Researcher: The target is the His-Xaa-Ser system protein HxsD from Aeromonas.

Target sequence: MYFLSVIMIVIIDPFFSKDAILRTCYGFAGNFNFEIQMKSGMYFITVAALDTTPIASDFEAEFKNALIDHELRVVIEEKTKVVKEALVCAALREAWSEPVDAK

Starting minibinder: SSFKEEIKILKLAGRVLKLVAAGEKNELAKELKSMSKDELKKVFALLSRSQLQQVFLQIRSSEEDIPVVIYETIAEAKDRK

Modelled complex:
Amino acid sequence: MYFLSVIMIVIIDPFFSKDAILRTCYGFAGNFNFEIQMKSGMYFITVAALDTTPIASDFEAEFKNALIDHELRVVIEEKTKVVKEALVCAALREAWSEPVDAK
Amino acid sequence: SSFKEEIKILKLAGRVLKLVAAGEKNELAKELKSMSKDELKKVFALLSRSQLQQVFLQIRSSEEDIPVVIYETIAEAKDRK
Repeated sequence: MYFLSVIMIVIIDPFFSKDAILRTCYGFAGNFNFEIQMKSGMYFITVAALDTTPIASDFEAEFKNALIDHELRVVIEEKTKVVKEALVCAALREAWSEPVDAK
Repeated sequence: SSFKEEIKILKLAGRVLKLVAAGEKNELAKELKSMSKDELKKVFALLSRSQLQQVFLQIRSSEEDIPVVIYETIAEAKDRK
């Protein structure tokens, strides 16, 4: 007789990125399967253990804590990308500048 | 640093914690944007990991445009906990 432990985690905060959720699921994937659905601006994350081991009672708290860390990293990466792109554009504009002594 | 600078950091930390507790996310974001990197680092060193998470979540959801240095400083402070 075999039973799978399954829980559902609901993320209500609309500011969490899909990327942060995916990274969080990936970090736990060695022991769990994840299914992610988005409805009405909320994420519904179904978590199933890969074996007969029950999901620990503190799993949701650990998952949400990891999610916050991944979201912070995603935000930093996105803002750093924008700054890098702005710097490249500024450097290209400087490379096309005309000499000061133009006649 | 001077006693005056240490008192300033304690006052800033106290105000940050009051804004976090009140959920004043836009005022929190404005307060943090007014601080130097050194001030942010010193204030965040006084905050717990959970308080730093609340700072992040509130300013991320605020109406303010948050400079990346603030997020980076939060991450650095959390890593030291």

Modeller: All structures and binding effects here are computed estimates, with no experimental test behind them.

Researcher: Binder R60, on helix 4, forms a salt bridge with target E71 and lies against V75. What does R60K do?

Modeller: It ranks about the same, so the starting design remains the parent. Lysine keeps both interactions, packs against target F15 and hydrogen bonds to its backbone. Binder L57 also reaches F15, while S61 loses it. Keeping a long, positive side chain probably makes this an even trade.

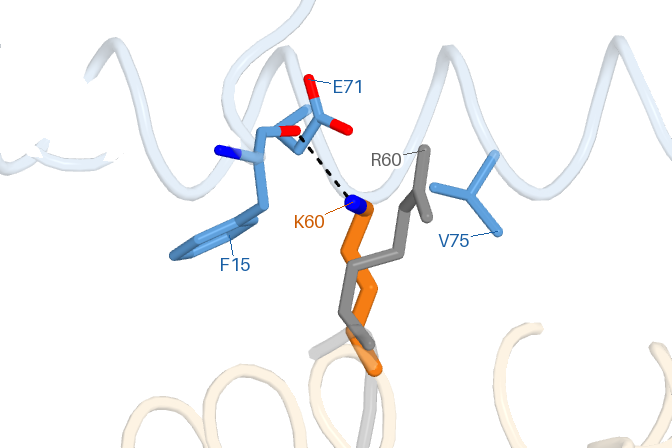
R60K beside target F15, E71 and V75, with the old side chain gray, the new one orange and target residues blue. The close-ups each come from a single predicted structure, whose polar contacts are dashed; the description keeps to bonds found in a majority of the models.

Researcher: On binder helix 5, A75 touches target L72. How does A75L fare?

Modeller: Predicted binding is essentially unchanged, and alanine stays. Leucine reaches target R73 and I76 as well as L72. There seems to be room for a larger side chain, but the added contact brings no evident benefit.

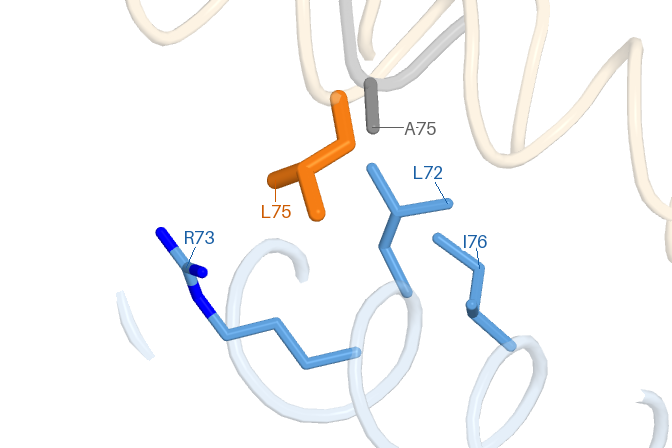
A75L with target L72, R73 and I76.

Researcher: Binder F56, on helix 4, sits among target I68, E71, L72 and V75. What about F56Q?

Modeller: This variant is expected to be a far weaker binder and is dropped. It has no reliable placement on the target, so its contacts cannot be described. A polar amide is probably a poor replacement for an aromatic ring against this largely hydrophobic helix face.

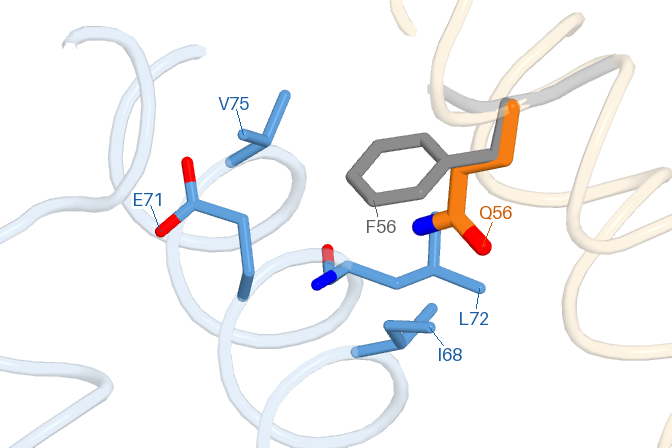
F56Q overlaid on the parent's pose, with target I68, E71, L72 and V75.

Researcher: S61N changes a helix 4 serine that rests against target F15. Does it matter?

Modeller: The ranking hardly moves, and the parent keeps serine. Asparagine still touches F15 and adds a hydrogen bond to target D13. That bond may only repay the cost of taking both polar groups away from water.

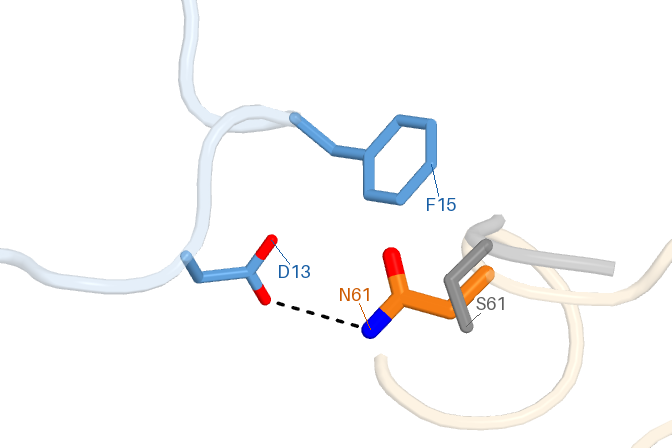
S61N near target D13 and F15.

Researcher: F56G removes the side chain that meets target I68, E71, L72 and V75. What follows?

Modeller: It ranks far lower, so F56 stays. No bound arrangement is predicted with confidence. Glycine offers nothing to cover the hydrophobic patch, and its flexibility may also loosen the binder's helix.

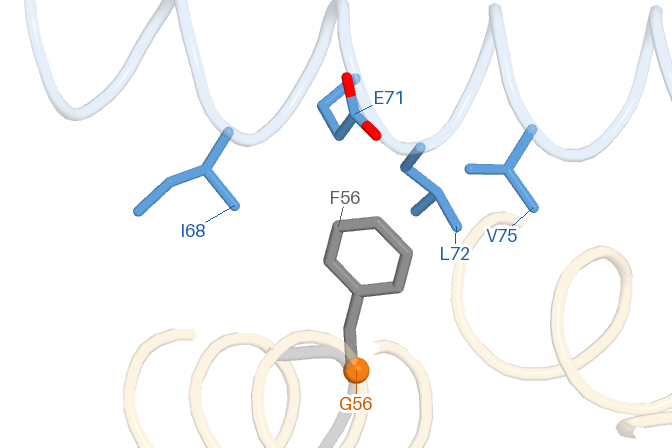
F56G placed on the parent's pose beside target I68, E71, L72 and V75.

Researcher: And F56D, which puts aspartate where the ring meets those same target residues?

Modeller: A much weaker binder is expected, and the substitution is set aside. How this variant would sit on the target is uncertain. Burying a negative charge among hydrophobic side chains, next to the target's acidic E71, is likely to be costly.

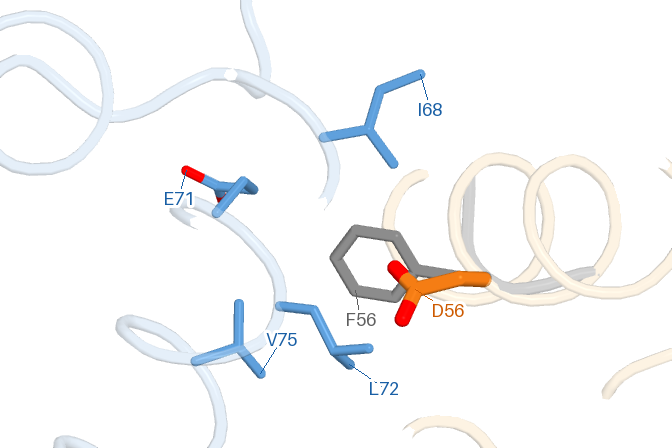
F56D superimposed on the parent's pose, with target I68, E71, L72 and V75.

Researcher: Binder E72, on helix 5, leans on target I76. What happens with E72D?

Modeller: It ranks about level with the parent, which is retained. The shorter aspartate only grazes I76, and the salt bridge from binder R60 to target E71 disappears. Neither interaction appears decisive in this design.

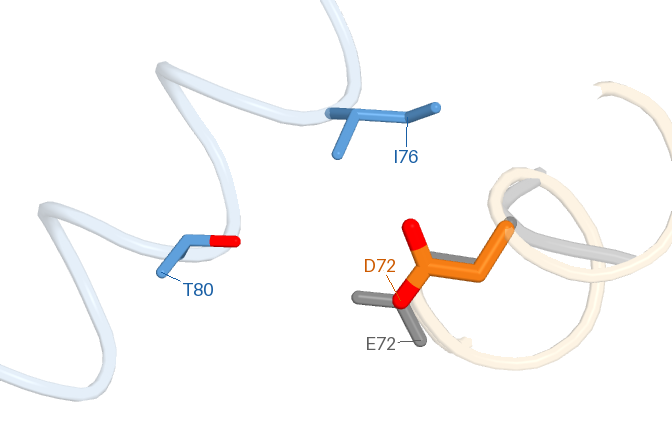
E72D with target I76 and T80.

Researcher: Binder Q53, on helix 4, hydrogen bonds to target N65 and contacts I68. How does Q53N compare?

Modeller: It ranks higher and becomes the parent. Asparagine keeps the I68 contact but gives up the hydrogen bond, so the contacts do not explain the gain. The shorter amide might fit with less loss of side-chain freedom, though that is conjecture.

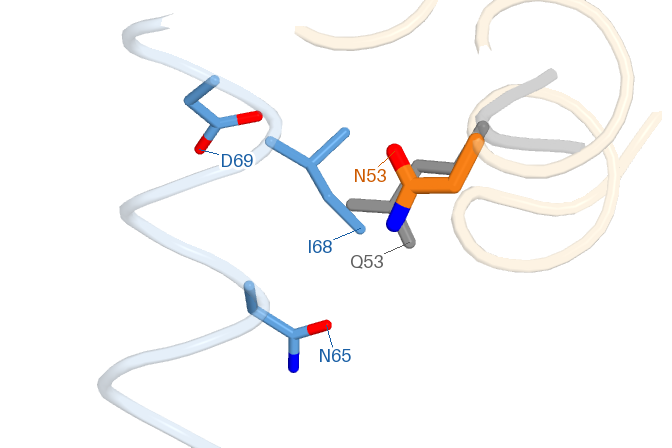
Q53N beside target N65, I68 and D69.

Researcher: L10, on binder helix 1, makes no consistent contact with the target. What does L10K do?

Modeller: The variant is expected to be a stronger binder, so the parent now carries Q53N and L10K. Lysine has no lasting target contact either, although a salt bridge between binder R49 and target D69, also seen in the starting design, returns. The effect may be indirect, through overall charge or the way the binder's helices settle together.

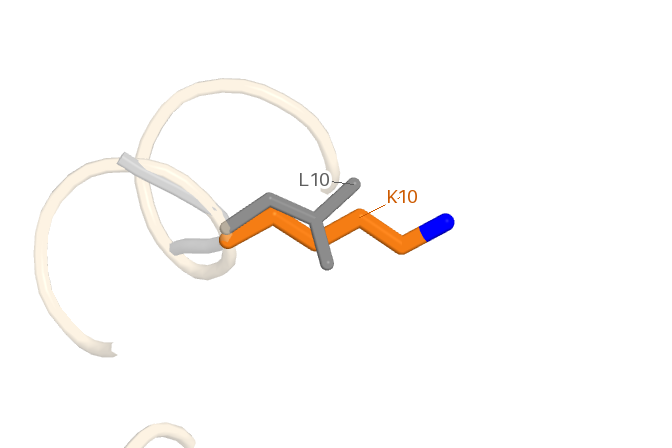
L10K on the binder, with no target residue near enough to be drawn.

Researcher: Binder V68, on helix 5, packs against target I76 and K79. What is the prediction for V68F?

Modeller: It ranks lower, and valine stays. Phenylalanine touches K79 but misses I76, and binder E72 loses its contact with I76 too. The ring is probably too bulky for the space valine occupies and disturbs the packing nearby.

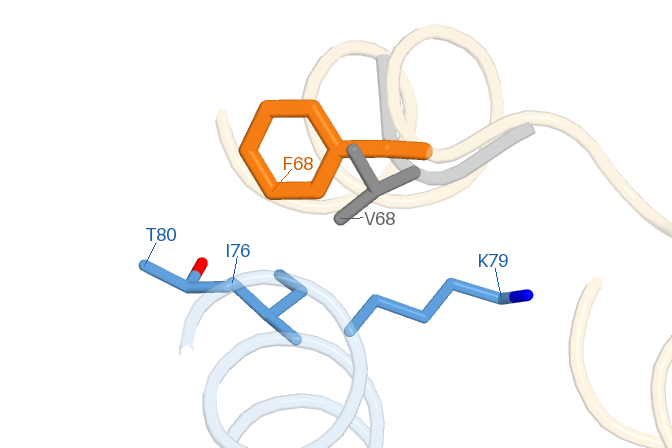
V68F with target I76, K79 and T80.

Researcher: In the current parent, binder E72 still lies against target I76. How does E72D behave in this background?

Modeller: Again there is no appreciable change in rank, and it is not carried forward. Aspartate barely reaches I76. Seeing this in both backgrounds suggests that glutamate's contact contributes little.

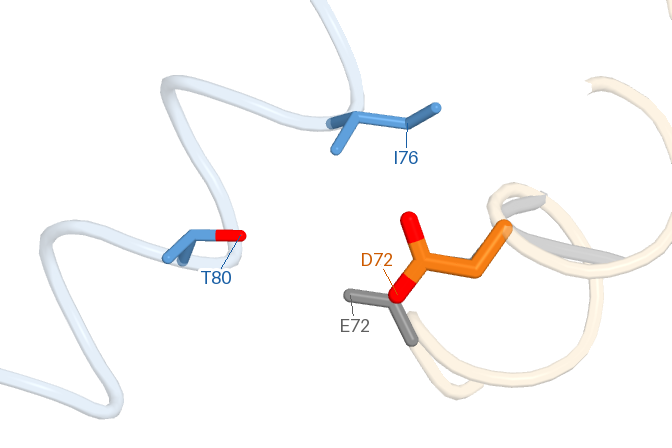
E72D next to target I76 and T80.

Researcher: S61A takes the hydroxyl off the binder serine that touches target F15. What is the result?

Modeller: Expected binding stays much the same, as does the choice of parent. Alanine maintains the F15 contact. Since serine, asparagine and alanine all touch that ring, the hydroxyl seems dispensable.

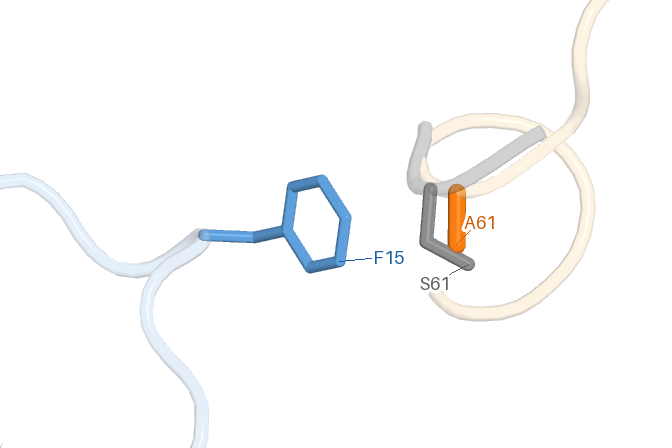
S61A beside target F15.

Researcher: F56V puts a smaller hydrophobic residue where the binder's ring meets target I68, E71, L72 and V75. How does it rank?

Modeller: Lower than the parent, which keeps F56. Valine reaches only I68 and L72. Its neighbors also shift: binder N53 hydrogen bonds to target N65, and L57 meets target F15. Binder R60 gains target V75 but loses its bonds to D13 and the F15 backbone, and binder R49 loses its bridge to target D69. Valine probably preserves part of the hydrophobic packing but is too short to span the patch.

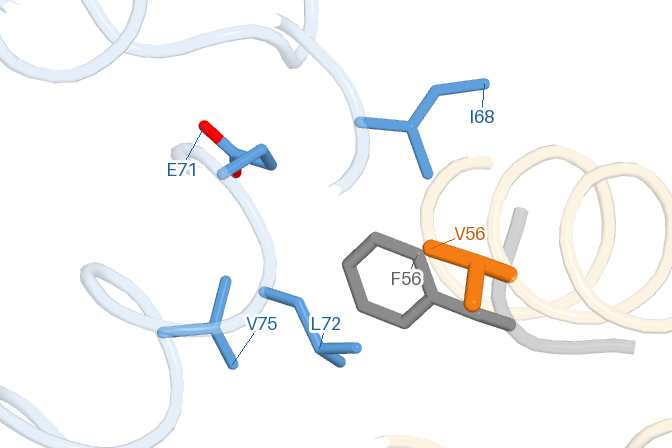
F56V among target I68, E71, L72 and V75.

Researcher: In this parent, binder R60 forms a salt bridge with target D13, rests on F15 and hydrogen bonds to the F15 backbone. What does R60K do here?

Modeller: This time a stronger binder is expected, and R60K joins Q53N and L10K in the parent. Lysine keeps both F15 interactions, exchanges the D13 bridge for one with target E71, and packs along E71 and V75. Binder L57 also gains contact with F15. Lysine may help by engaging the target's loop and helix together. It made the same contacts in the starting design without ranking higher, so its value appears to depend on the rest of the binder.

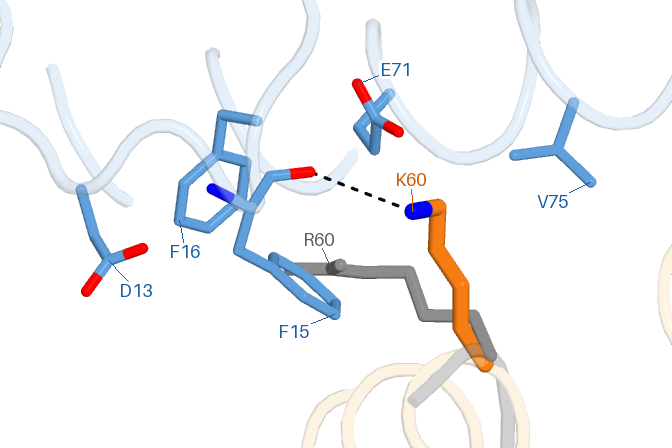
R60K with target D13, F15, F16, E71 and V75.

Researcher: Binder K78, on helix 5, forms a salt bridge with target D69. What about K78R?

Modeller: The variant ranks lower and is not kept. Arginine retains the bridge, hydrogen bonds to the side chain and backbone of target N65, and touches I68. Meanwhile binder I74 replaces A75 against target L72, and binder D79 comes close to target D69. Repulsion between those acids, or the altered packing, may outweigh the added bonds.

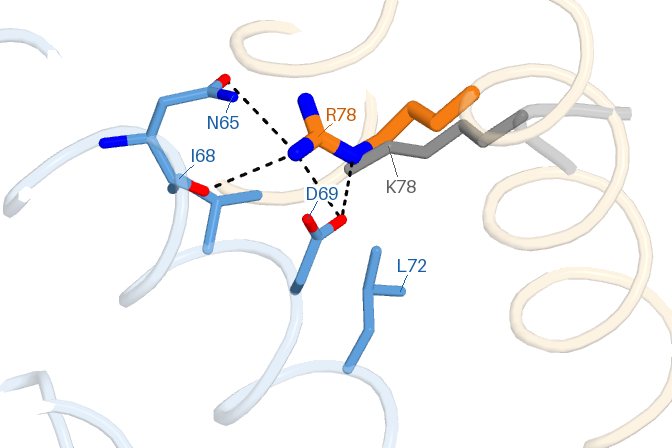
K78R near target N65, I68, D69 and L72.

Researcher: Binder K60 lies against target F15, E71 and V75, with a hydrogen bond to the F15 backbone and a salt bridge to E71. How does K60F fare?

Modeller: It is expected to be a weaker binder, so lysine remains. The ring still contacts F15 and V75 but can form neither polar interaction. The salt bridge from binder D65 to target K79 is lost as well. Hydrophobic contact alone seems insufficient to replace lysine here.

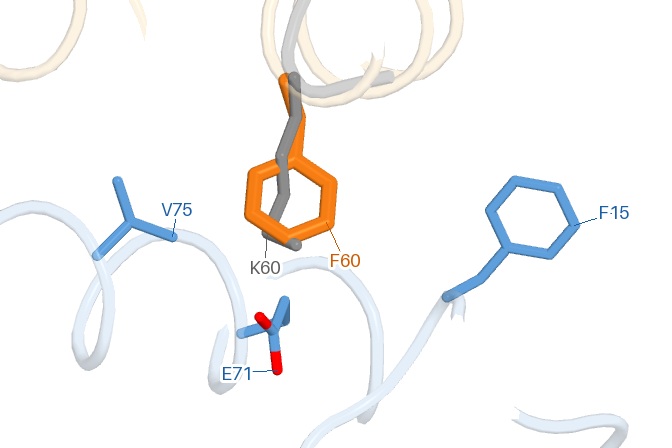
K60F beside target F15, E71 and V75.

Researcher: E72I replaces the binder glutamate touching target I76 with a hydrophobic residue. What changes?

Modeller: The two designs rank about equally, and glutamate stays. Isoleucine contacts I76 too and finds no other partner. Together with the aspartate variants, this suggests a position fairly indifferent to charge and length.

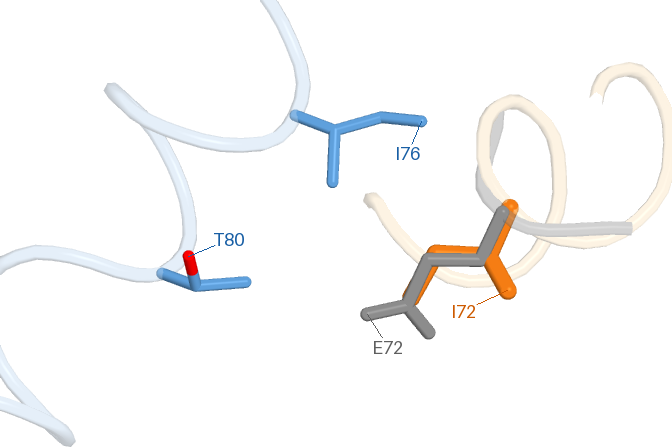
E72I with target I76 and T80.

Researcher: F56A leaves a methyl group in place of the side chain that covers target I68, E71, L72 and V75. How does it compare?

Modeller: It ranks far lower, leaving the parent unchanged. Alanine touches only L72. Binder N53 gains a hydrogen bond to target N65, while binder A75 loses target L72. Alanine covers even less of the patch than valine, which plausibly accounts for the larger drop.

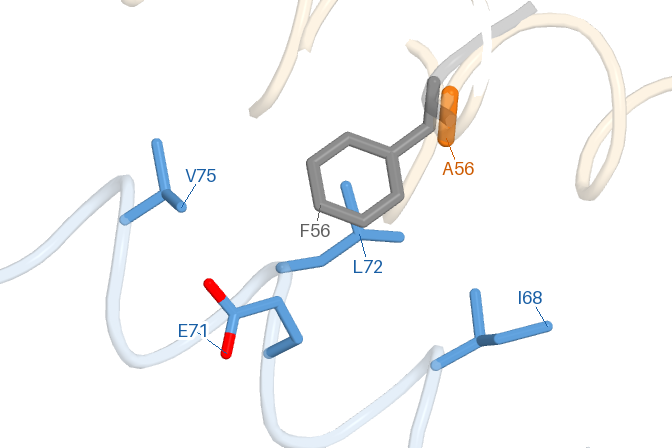
F56A among target I68, E71, L72 and V75.

Researcher: Which design is best overall?

Modeller: The one carrying L10K, Q53N and R60K. It is expected to be a far stronger binder than the starting design, and its interface is predicted with confidence.

Final sequence: SSFKEEIKIKKLAGRVLKLVAAGEKNELAKELKSMSKDELKKVFALLSRSQLNQVFLQIKSSEEDIPVVIYETIAEAKDRK

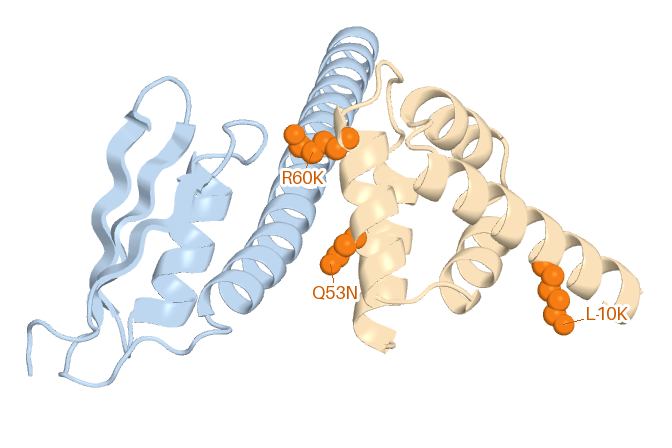
The whole final complex, with the target pale blue, the binder pale orange and side chains that differ from the start as orange spheres.

Researcher: What does this target want from a binder?

Modeller: The predictions favor hydrophobic coverage of the target's helical face at I68, L72, V75 and I76, with polar partners around it. Binder F56 is the clearest anchor, since its aromatic ring outranks every smaller or more polar replacement tried. At binder position 68, compact valine is preferred to phenylalanine. Binder Y71 covers the same face, L57 reaches target F15, F16 and I68, and binder D65 and the I66 backbone hold target K79, though no substitution tests these residues.

Around that patch, the predictions favor asparagine at binder position 53, lysine at 60 to link the target's F15 backbone with E71, and lysine at 78 opposite target D69. The advantage of K60 appears only with N53 and K10 present, and K10 itself is favored without a steady target contact. Binder positions 61, 72 and 75 tolerate the substitutions tried.

The predictions argue against shrinking F56 or making it polar, placing a bulky ring at binder position 68, exchanging K60 for a hydrophobic ring, or using arginine at 78. They also give no reason to add contacts for their own sake, because a variant that touches more of the target can rank the same or lower.